Student: The target is an XRE family plasmid maintenance system antidote protein from Geovibrionaceae. Its site spans helices and loops, mixing hydrophobic and charged side chains.
Target sequence: MFDRSKITRELSHPGEILKDIYIADTPGLTQQKLAYALGVSFRTINQICNKHRGVTPEVAVRLAKYFNTSPELWLNLQMSYDLQKAERTVDVSNIKPMAV
Starting minibinder, 85 residues: SRREVVRNNPEFRALVRKLEEEAGFPGLLSSLPSSMPGAALARRLRRLLEYFARDDEVLREEVRAFDWDEFERQLEAAEAAEAAQ

Co-folded model of the target and the binder:
Amino acid sequence: MFDRSKITRELSHPGEILKDIYIADTPGLTQQKLAYALGVSFRTINQICNKHRGVTPEVAVRLAKYFNTSPELWLNLQMSYDLQKAERTVDVSNIKPMAV
Amino acid sequence: SRREVVRNNPEFRALVRKLEEEAGFPGLLSSLPSSMPGAALARRLRRLLEYFARDDEVLREEVRAFDWDEFERQLEAAEAAEAAQ
Repeated sequence: MFDRSKITRELSHPGEILKDIYIADTPGLTQQKLAYALGVSFRTINQICNKHRGVTPEVAVRLAKYFNTSPELWLNLQMSYDLQKAERTVDVSNIKPMAV
Repeated sequence: SRREVVRNNPEFRALVRKLEEEAGFPGLLSSLPSSMPGAALARRLRRLLEYFARDDEVLREEVRAFDWDEFERQLEAAEAAEAAQ
């Protein structure tokens, strides 16, 4: 089973993949042009690329259509990033597992 | 199909499994695109694996050693077969 606690480095935010692969590899594409093409604000795209905003299911669907990916590519990256942060920051030491 | 070629390539599956387990790249094989030219798909998959392997020399070498030229040919053949249907 995959164990995120074994990975000591920060997992990649989906915005890094969007910026460094999908936008960077598309000649002439800018964050502003992408935002226009997706029908979302420039601020939305910019904040995702800078890791200040997560990819929502709606944005994942729009990215998937535009870049010919699955929506799950974006959502799986977002989920893994968020879960790693939560596991490292949320204190669960006082939570007792449910008795079954 | 191009998805089947990707999913049924044992060397590619083994490489992706290492990246999922060691670099935290979840679910690539289950989230493949529904359509994309075969050469473009091969190139995109290579870029993604290179990105996720970037901080580990062993993984980088394994990604580099994979036969991308043959993989691309297989995807192009699958694309051509799909177009003939």
How do they meet?

Tutor: Every structure and effect on binding here comes from computation, not experiment. The binder's third helix lies against target Glu16, Ile17, Ile21, Tyr22 and Asp25, while the preceding loop reaches target Asn68, Ser70 and Leu77.

Student: What's the effect of arginine in place of binder Phe52 and valine in place of Asp55?

Tutor: Negative, as predicted. Phe52, in the third helix, rests against target Ser12, Ile17 and Leu77, and loop residue Asp55 grazes target Arg9. The variant has no reliable docking arrangement. A charge may suit that greasy patch poorly, but the swaps aren't separated.

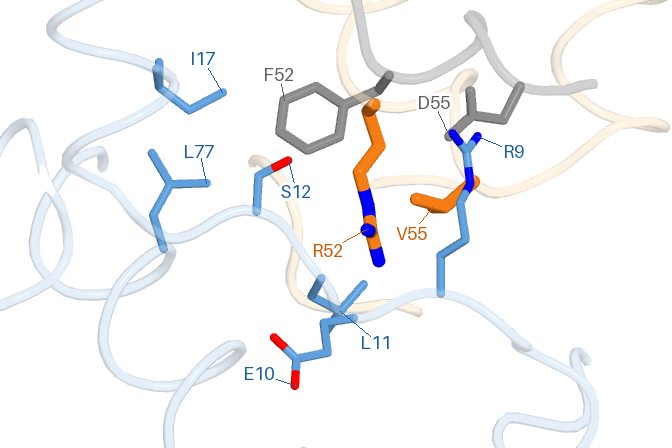
Arginine replacing Phe52 and valine replacing Asp55 near target Arg9, Ile17 and Leu77, with old side chains gray, new ones orange and target residues blue. Here and below, any dashes link polar atoms that lie close in one sampled model; the text follows the consensus of the predictions, so the two can differ.

Student: Tighter or looser with leucine in place of Glu21 and tryptophan in place of Phe52?

Tutor: Much looser, by prediction, and again the binder's placement is uncertain. Glu21, in its second helix, only brushes target Phe2 and Ile7, so I suspect that tryptophan is too bulky.

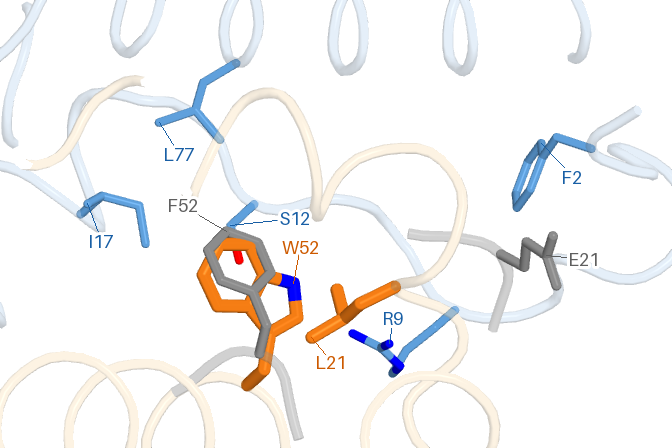
Leucine replacing Glu21 and tryptophan replacing Phe52, with target Phe2, Ile17 and Leu77.

Student: How does lysine in place of Arg44 alter the interaction?

Tutor: It leaves the modelled strength about the same. This third-helix position keeps touching target Tyr22 and adds a salt bridge to target Asp25, without evident benefit.

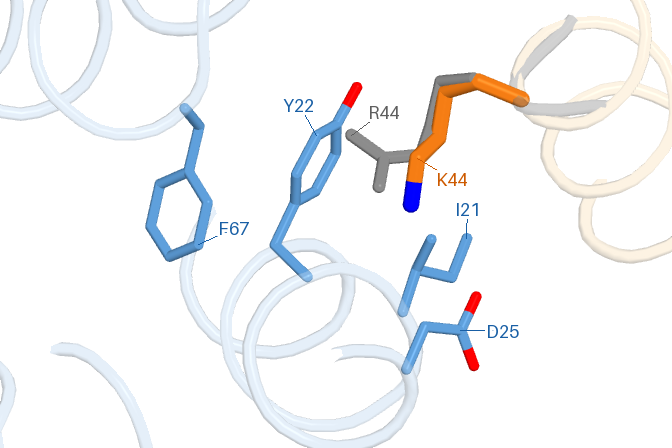
Lysine replacing Arg44, with target Tyr22 and Asp25.

Student: Which way does affinity shift with tyrosine in place of Ser34 and threonine in place of Tyr51?

Tutor: Downward, the prediction says. Thr51 still meets target Ile17 and Ile21 but lacks tyrosine's hydrogen bond to target Glu16, probably for want of reach. Loop position 34 also loses its faint touch on target Asn68, so either swap could matter.

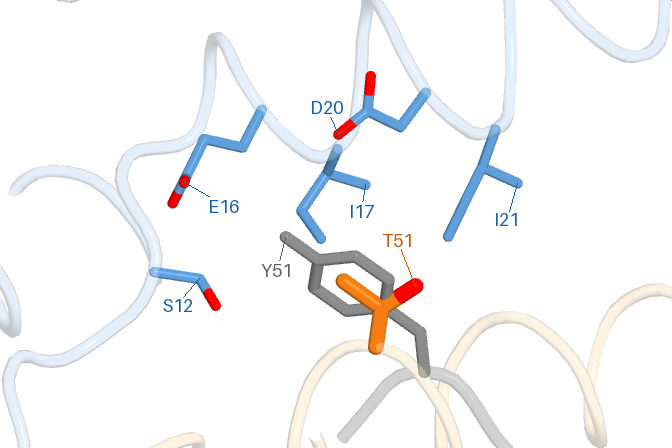
Threonine replacing Tyr51, with target Glu16, Ile17 and Ile21.

Student: True or false: lysine in place of Ser31 strengthens binding.

Tutor: False; predicted binding is essentially unchanged. The loop serine makes a backbone hydrogen bond to target Ser70 and touches target Glu72, whereas lysine just leans on Ser70. A new contact between binder Leu28 and target Leu73 may compensate.

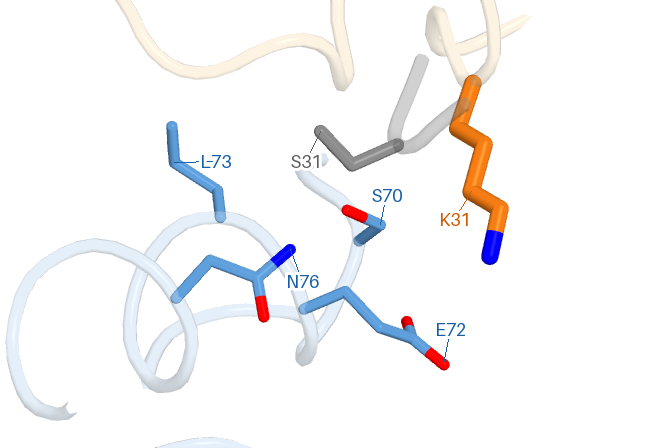
Lysine replacing Ser31, with target Ser70 and Glu72.

Student: What's the effect of histidine in place of Phe25?

Tutor: Positive, by prediction, so this variant replaces the starting design as the running best. The loop phenylalanine sits against target Leu77, while histidine only skims it and target Arg9, Leu11 and Ser12. The gain may be indirect: binder Arg54 now hydrogen-bonds to Ser12, and binder Asp55 meets Arg9.

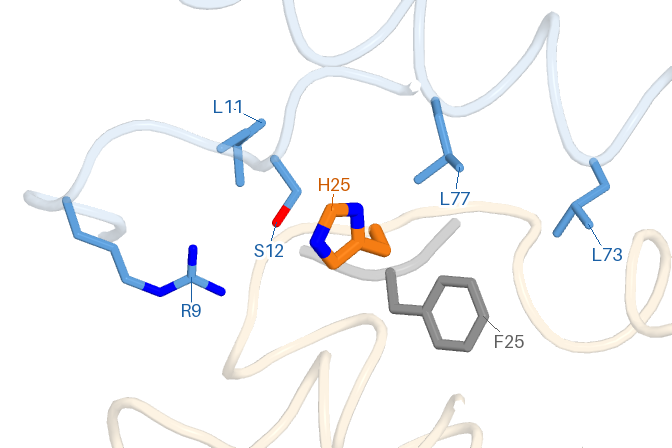
Histidine replacing Phe25, with target Arg9, Ser12 and Leu77.

Student: Tighter or looser with serine in place of Glu20, leucine in place of Pro26 and glutamine in place of Arg44?

Tutor: Far looser, as modelled. Binder positions 20 and 26 both let go of target Phe2, although Gln44 adds a hydrogen bond to target Tyr22. Losing proline's rigidity may unsettle the loop, but no swap can be singled out.

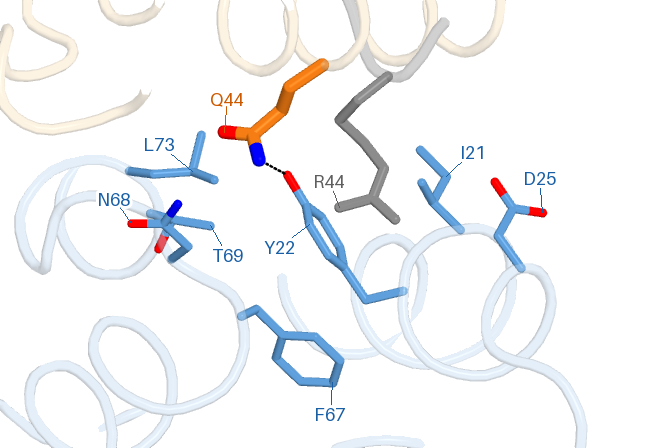
Glutamine replacing Arg44, with target Ile21, Tyr22 and Asp25.

Student: How do arginine in place of Glu21 and leucine in place of Phe52 alter the interaction?

Tutor: The predicted interaction is enhanced, and both swaps join the running best. Arg21 only grazes target Phe2. Leu52 touches target Ile17 and Leu77 more lightly than phenylalanine, while neighbouring binder Tyr51 gains packing and a hydrogen bond with target Asp20. A smaller hydrophobic residue may let the helix settle, though the charge reversal could also contribute.

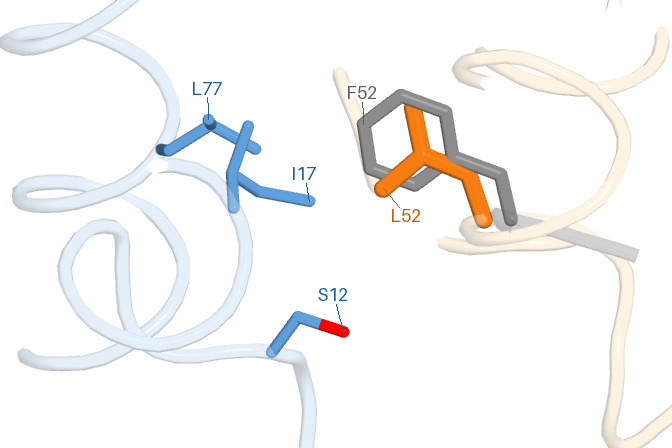
Leucine replacing Phe52, with target Ser12, Ile17 and Leu77.

Student: Predict how affinity moves with histidine in place of Arg54.

Tutor: In neither direction; expected affinity is about level. This loop position trades a hydrogen bond to target Ser12 and a salt bridge to target Glu16 for packing against target Arg9. The running best stays.

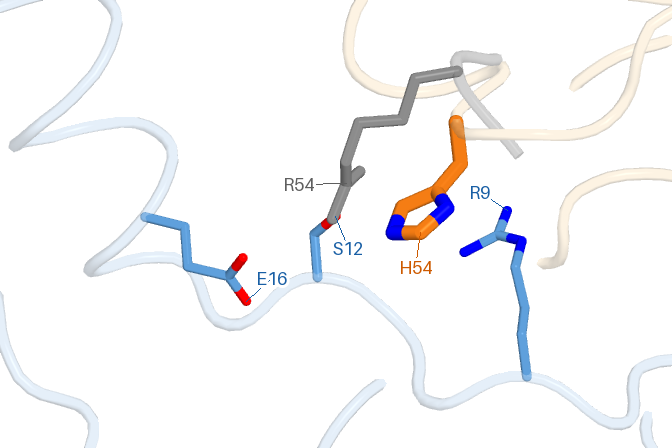
Histidine replacing Arg54, with target Arg9, Ser12 and Glu16.

Student: True or false: threonine in place of Ser31 with isoleucine in place of Met36 strengthens binding.

Tutor: False; computed binding hardly moves. Thr31 keeps serine's contacts with target Ser70, Glu72 and Leu73 and adds target Asn76. Ile36 sits more firmly against target Asn68 than methionine does. That extra loop packing doesn't displace the running best.

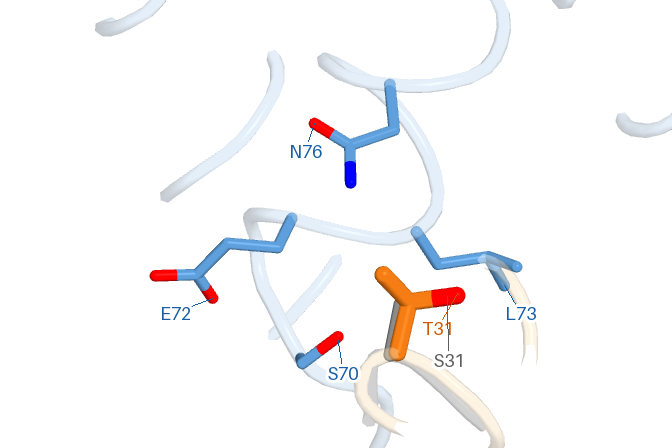
Threonine replacing Ser31, with target Ser70, Leu73 and Asn76.

Student: What's the effect of combining threonine in place of Ser31, isoleucine in place of Met36 and histidine in place of Arg54?

Tutor: Positive, in the prediction, and all three enter the running best. Their earlier contacts recur, and binder Leu52 gains a backbone hydrogen bond to target Arg9. Perhaps benefits too small to show separately add up.

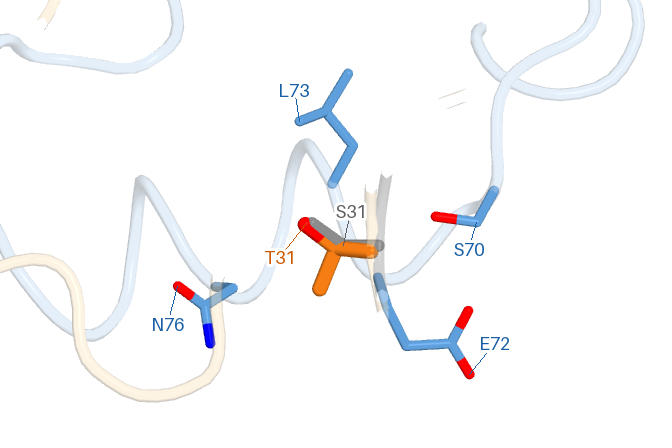
Threonine replacing Ser31, with target Ser70, Glu72, Leu73 and Asn76.

Student: Tighter or looser with glutamate back in place of Arg21 and arginine back in place of His54?

Tutor: Much looser, as computed. Arg54 recovers its bonds to target Ser12 and Glu16 but gives up packing against target Arg9, and binder Ser35 loses its hydrogen bonds to target Asn68. Position 21 brushes target Phe2 and Ile7 either way, so its contacts don't explain any share of the loss.

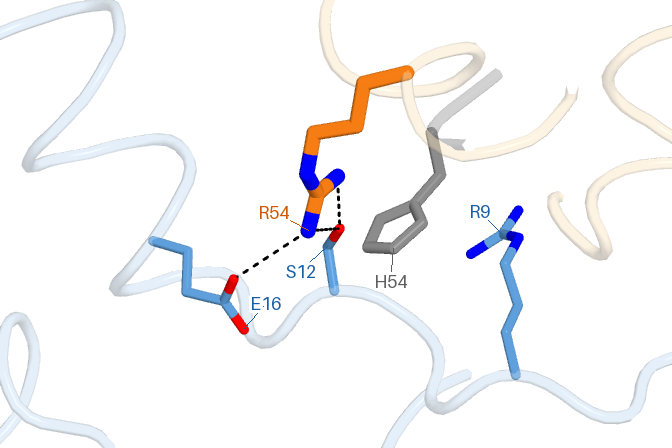
Arginine replacing His54, with target Arg9, Ser12 and Glu16.

Student: How does tryptophan in place of Gly24 alter the interaction?

Tutor: The modelled interaction is diminished. The loop glycine hardly reaches the target, whereas tryptophan lies against target Phe2, Arg4 and Ile7. Added contact doesn't help, possibly because the loop needs glycine's backbone freedom.

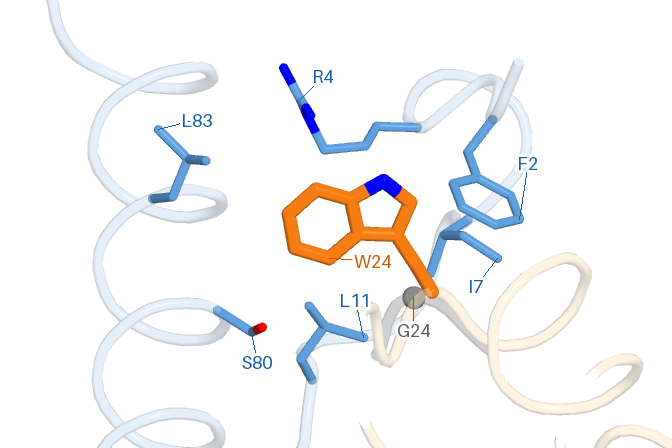
Tryptophan replacing Gly24, with target Phe2, Arg4 and Ile7.

Student: Which way does affinity go with threonine in place of Leu28 and leucine in place of Arg47?

Tutor: Sharply downward, by prediction. From the third helix, Arg47 hydrogen-bonds to the backbone of target Asp20 and forms a salt bridge with target Asp25. Leucine can do neither and merely rests on Asp25. That is a plausible cause, but the loop changes too: Thr28 gains packing with target Leu73, Asn76 and Leu77, while binder Thr31 loses some.

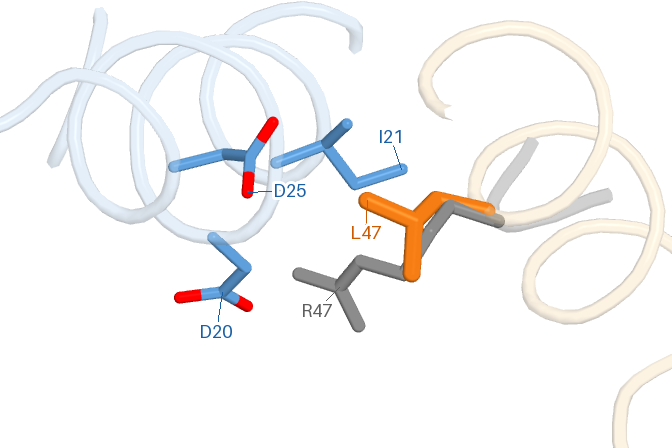
Leucine replacing Arg47, with target Asp20, Ile21 and Asp25.

Student: True or false: proline in place of Glu20 with lysine in place of Tyr51 strengthens binding.

Tutor: False; predicted binding gets far weaker, with no dependable placement. Tyr51 spreads over target Glu16, Ile17, Asp20 and Ile21, a fit that flexible lysine probably can't reproduce. Glu20 only grazes target Phe2, but proline could disrupt the binder's second helix.

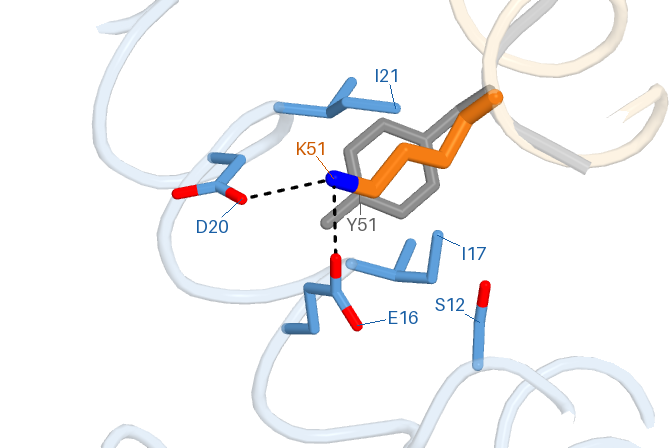
Lysine replacing Tyr51, with target Glu16, Ile17, Asp20 and Ile21.

Student: What's the effect of glutamine in place of Glu22, valine in place of Leu28 and histidine in place of Arg44?

Tutor: Strongly negative, as computed, and the new contacts are uncertain. Beforehand, Arg44 lies along target Ile21 and Tyr22, while Glu22 and Leu28 just skim target Ile7 and Asn76, respectively. Histidine may lack the reach of arginine or lysine, though the other swaps could be responsible.

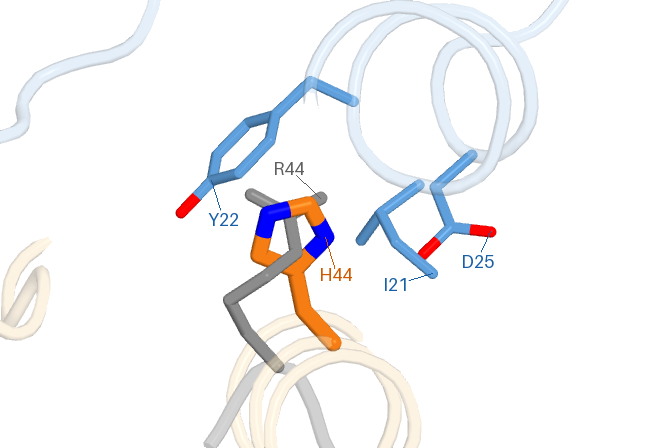
Histidine replacing Arg44, with target Ile21, Tyr22 and Asp25.

Student: Tighter or looser with isoleucine in place of Glu22, threonine in place of Ile36 and glutamate in place of Asp55?

Tutor: Looser, in the model. Position 22 still grazes target Ile7, and position 55 loses its faint touch on target Arg9. The smaller Thr36 scarcely reaches target Asn68, and binder Ser35 loses its hydrogen bonds there, which suggests a loosened loop.

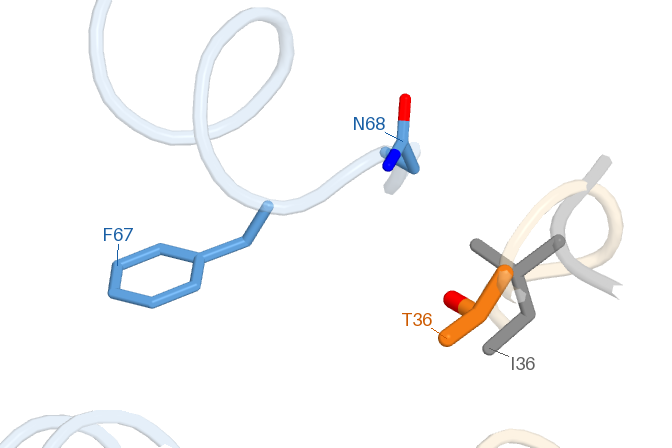
Threonine replacing Ile36, with target Phe67 and Asn68.

Student: How does lysine in place of Arg21 alter the interaction?

Tutor: It is predicted to stay much the same. Both side chains are long and positive, and both only brush target Phe2 and Ile7. The running best keeps arginine.

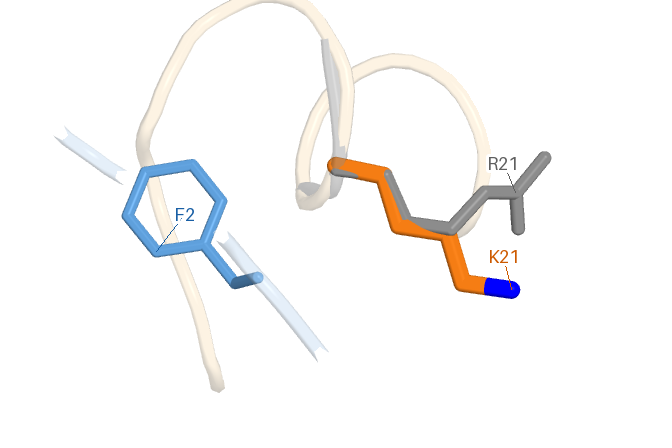
Lysine replacing Arg21, with target Phe2.

Student: Predict the shift in affinity with tyrosine in place of Leu48.

Tutor: Downward; expected affinity drops steeply. Leu48, in the third helix, nestles against target Ile21, and with tyrosine no trustworthy complex emerges. There is probably too little room for a larger ring with a polar tip.

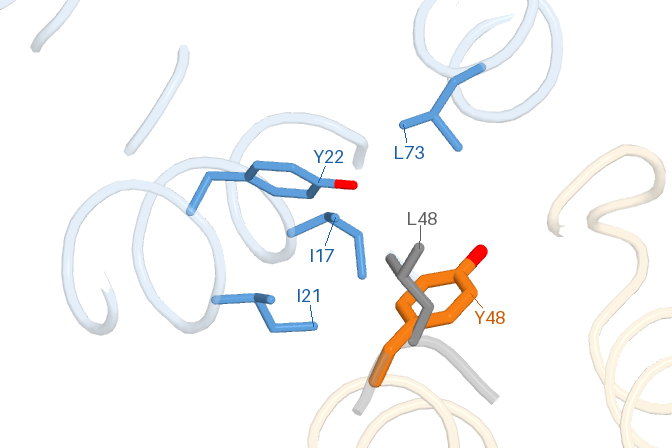
Tyrosine replacing Leu48, with target Ile17, Ile21, Tyr22 and Leu73.

Student: Which design comes out best overall?

Tutor: The one carrying Arg21, His25, Thr31, Ile36, Leu52 and His54, predicted to bind far better than the start and with a confidently modelled interface.
Its sequence: SRREVVRNNPEFRALVRKLEREAGHPGLLSTLPSSIPGAALARRLRRLLEYLAHDDEVLREEVRAFDWDEFERQLEAAEAAEAAQ

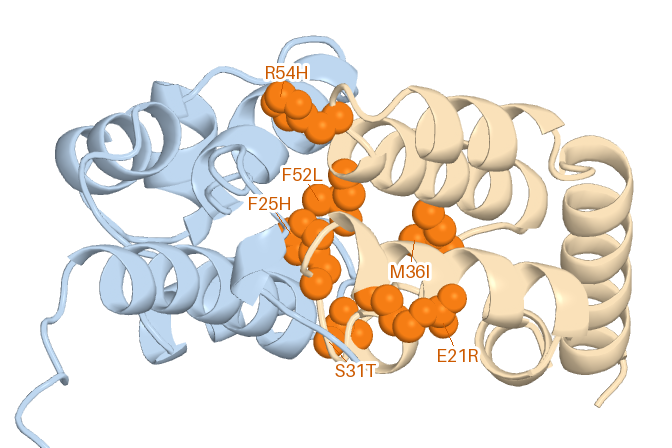
The final complex, with the target pale blue, the binder pale orange and side chains that differ from the start as orange spheres.

Student: So what does this target want from a binder?

Tutor: The predictions favor a helix covering target Ile17 and Ile21 and bonding to the acidic residues alongside. On the binder, that means leucine at 48 and 52, tyrosine at 51, arginine at 47, and arginine or lysine at 44. They also favor a loop following target Asn68 to Asn76, with hydrogen bonds from binder Pro26, Thr31 and Ser35 and packing from Ile36. Binder His25 helps on its own, while His54, facing target Arg9, helps in company with Thr31 and Ile36. Either arginine or lysine suits binder position 21.

Avoid tyrosine at 48 and tryptophan at 24. Less certainly, because those swaps come with others, avoid arginine or tryptophan at 52, glutamate at 21, and giving up binder Arg47 or Tyr51. Fit appears to matter more here than simply adding contacts.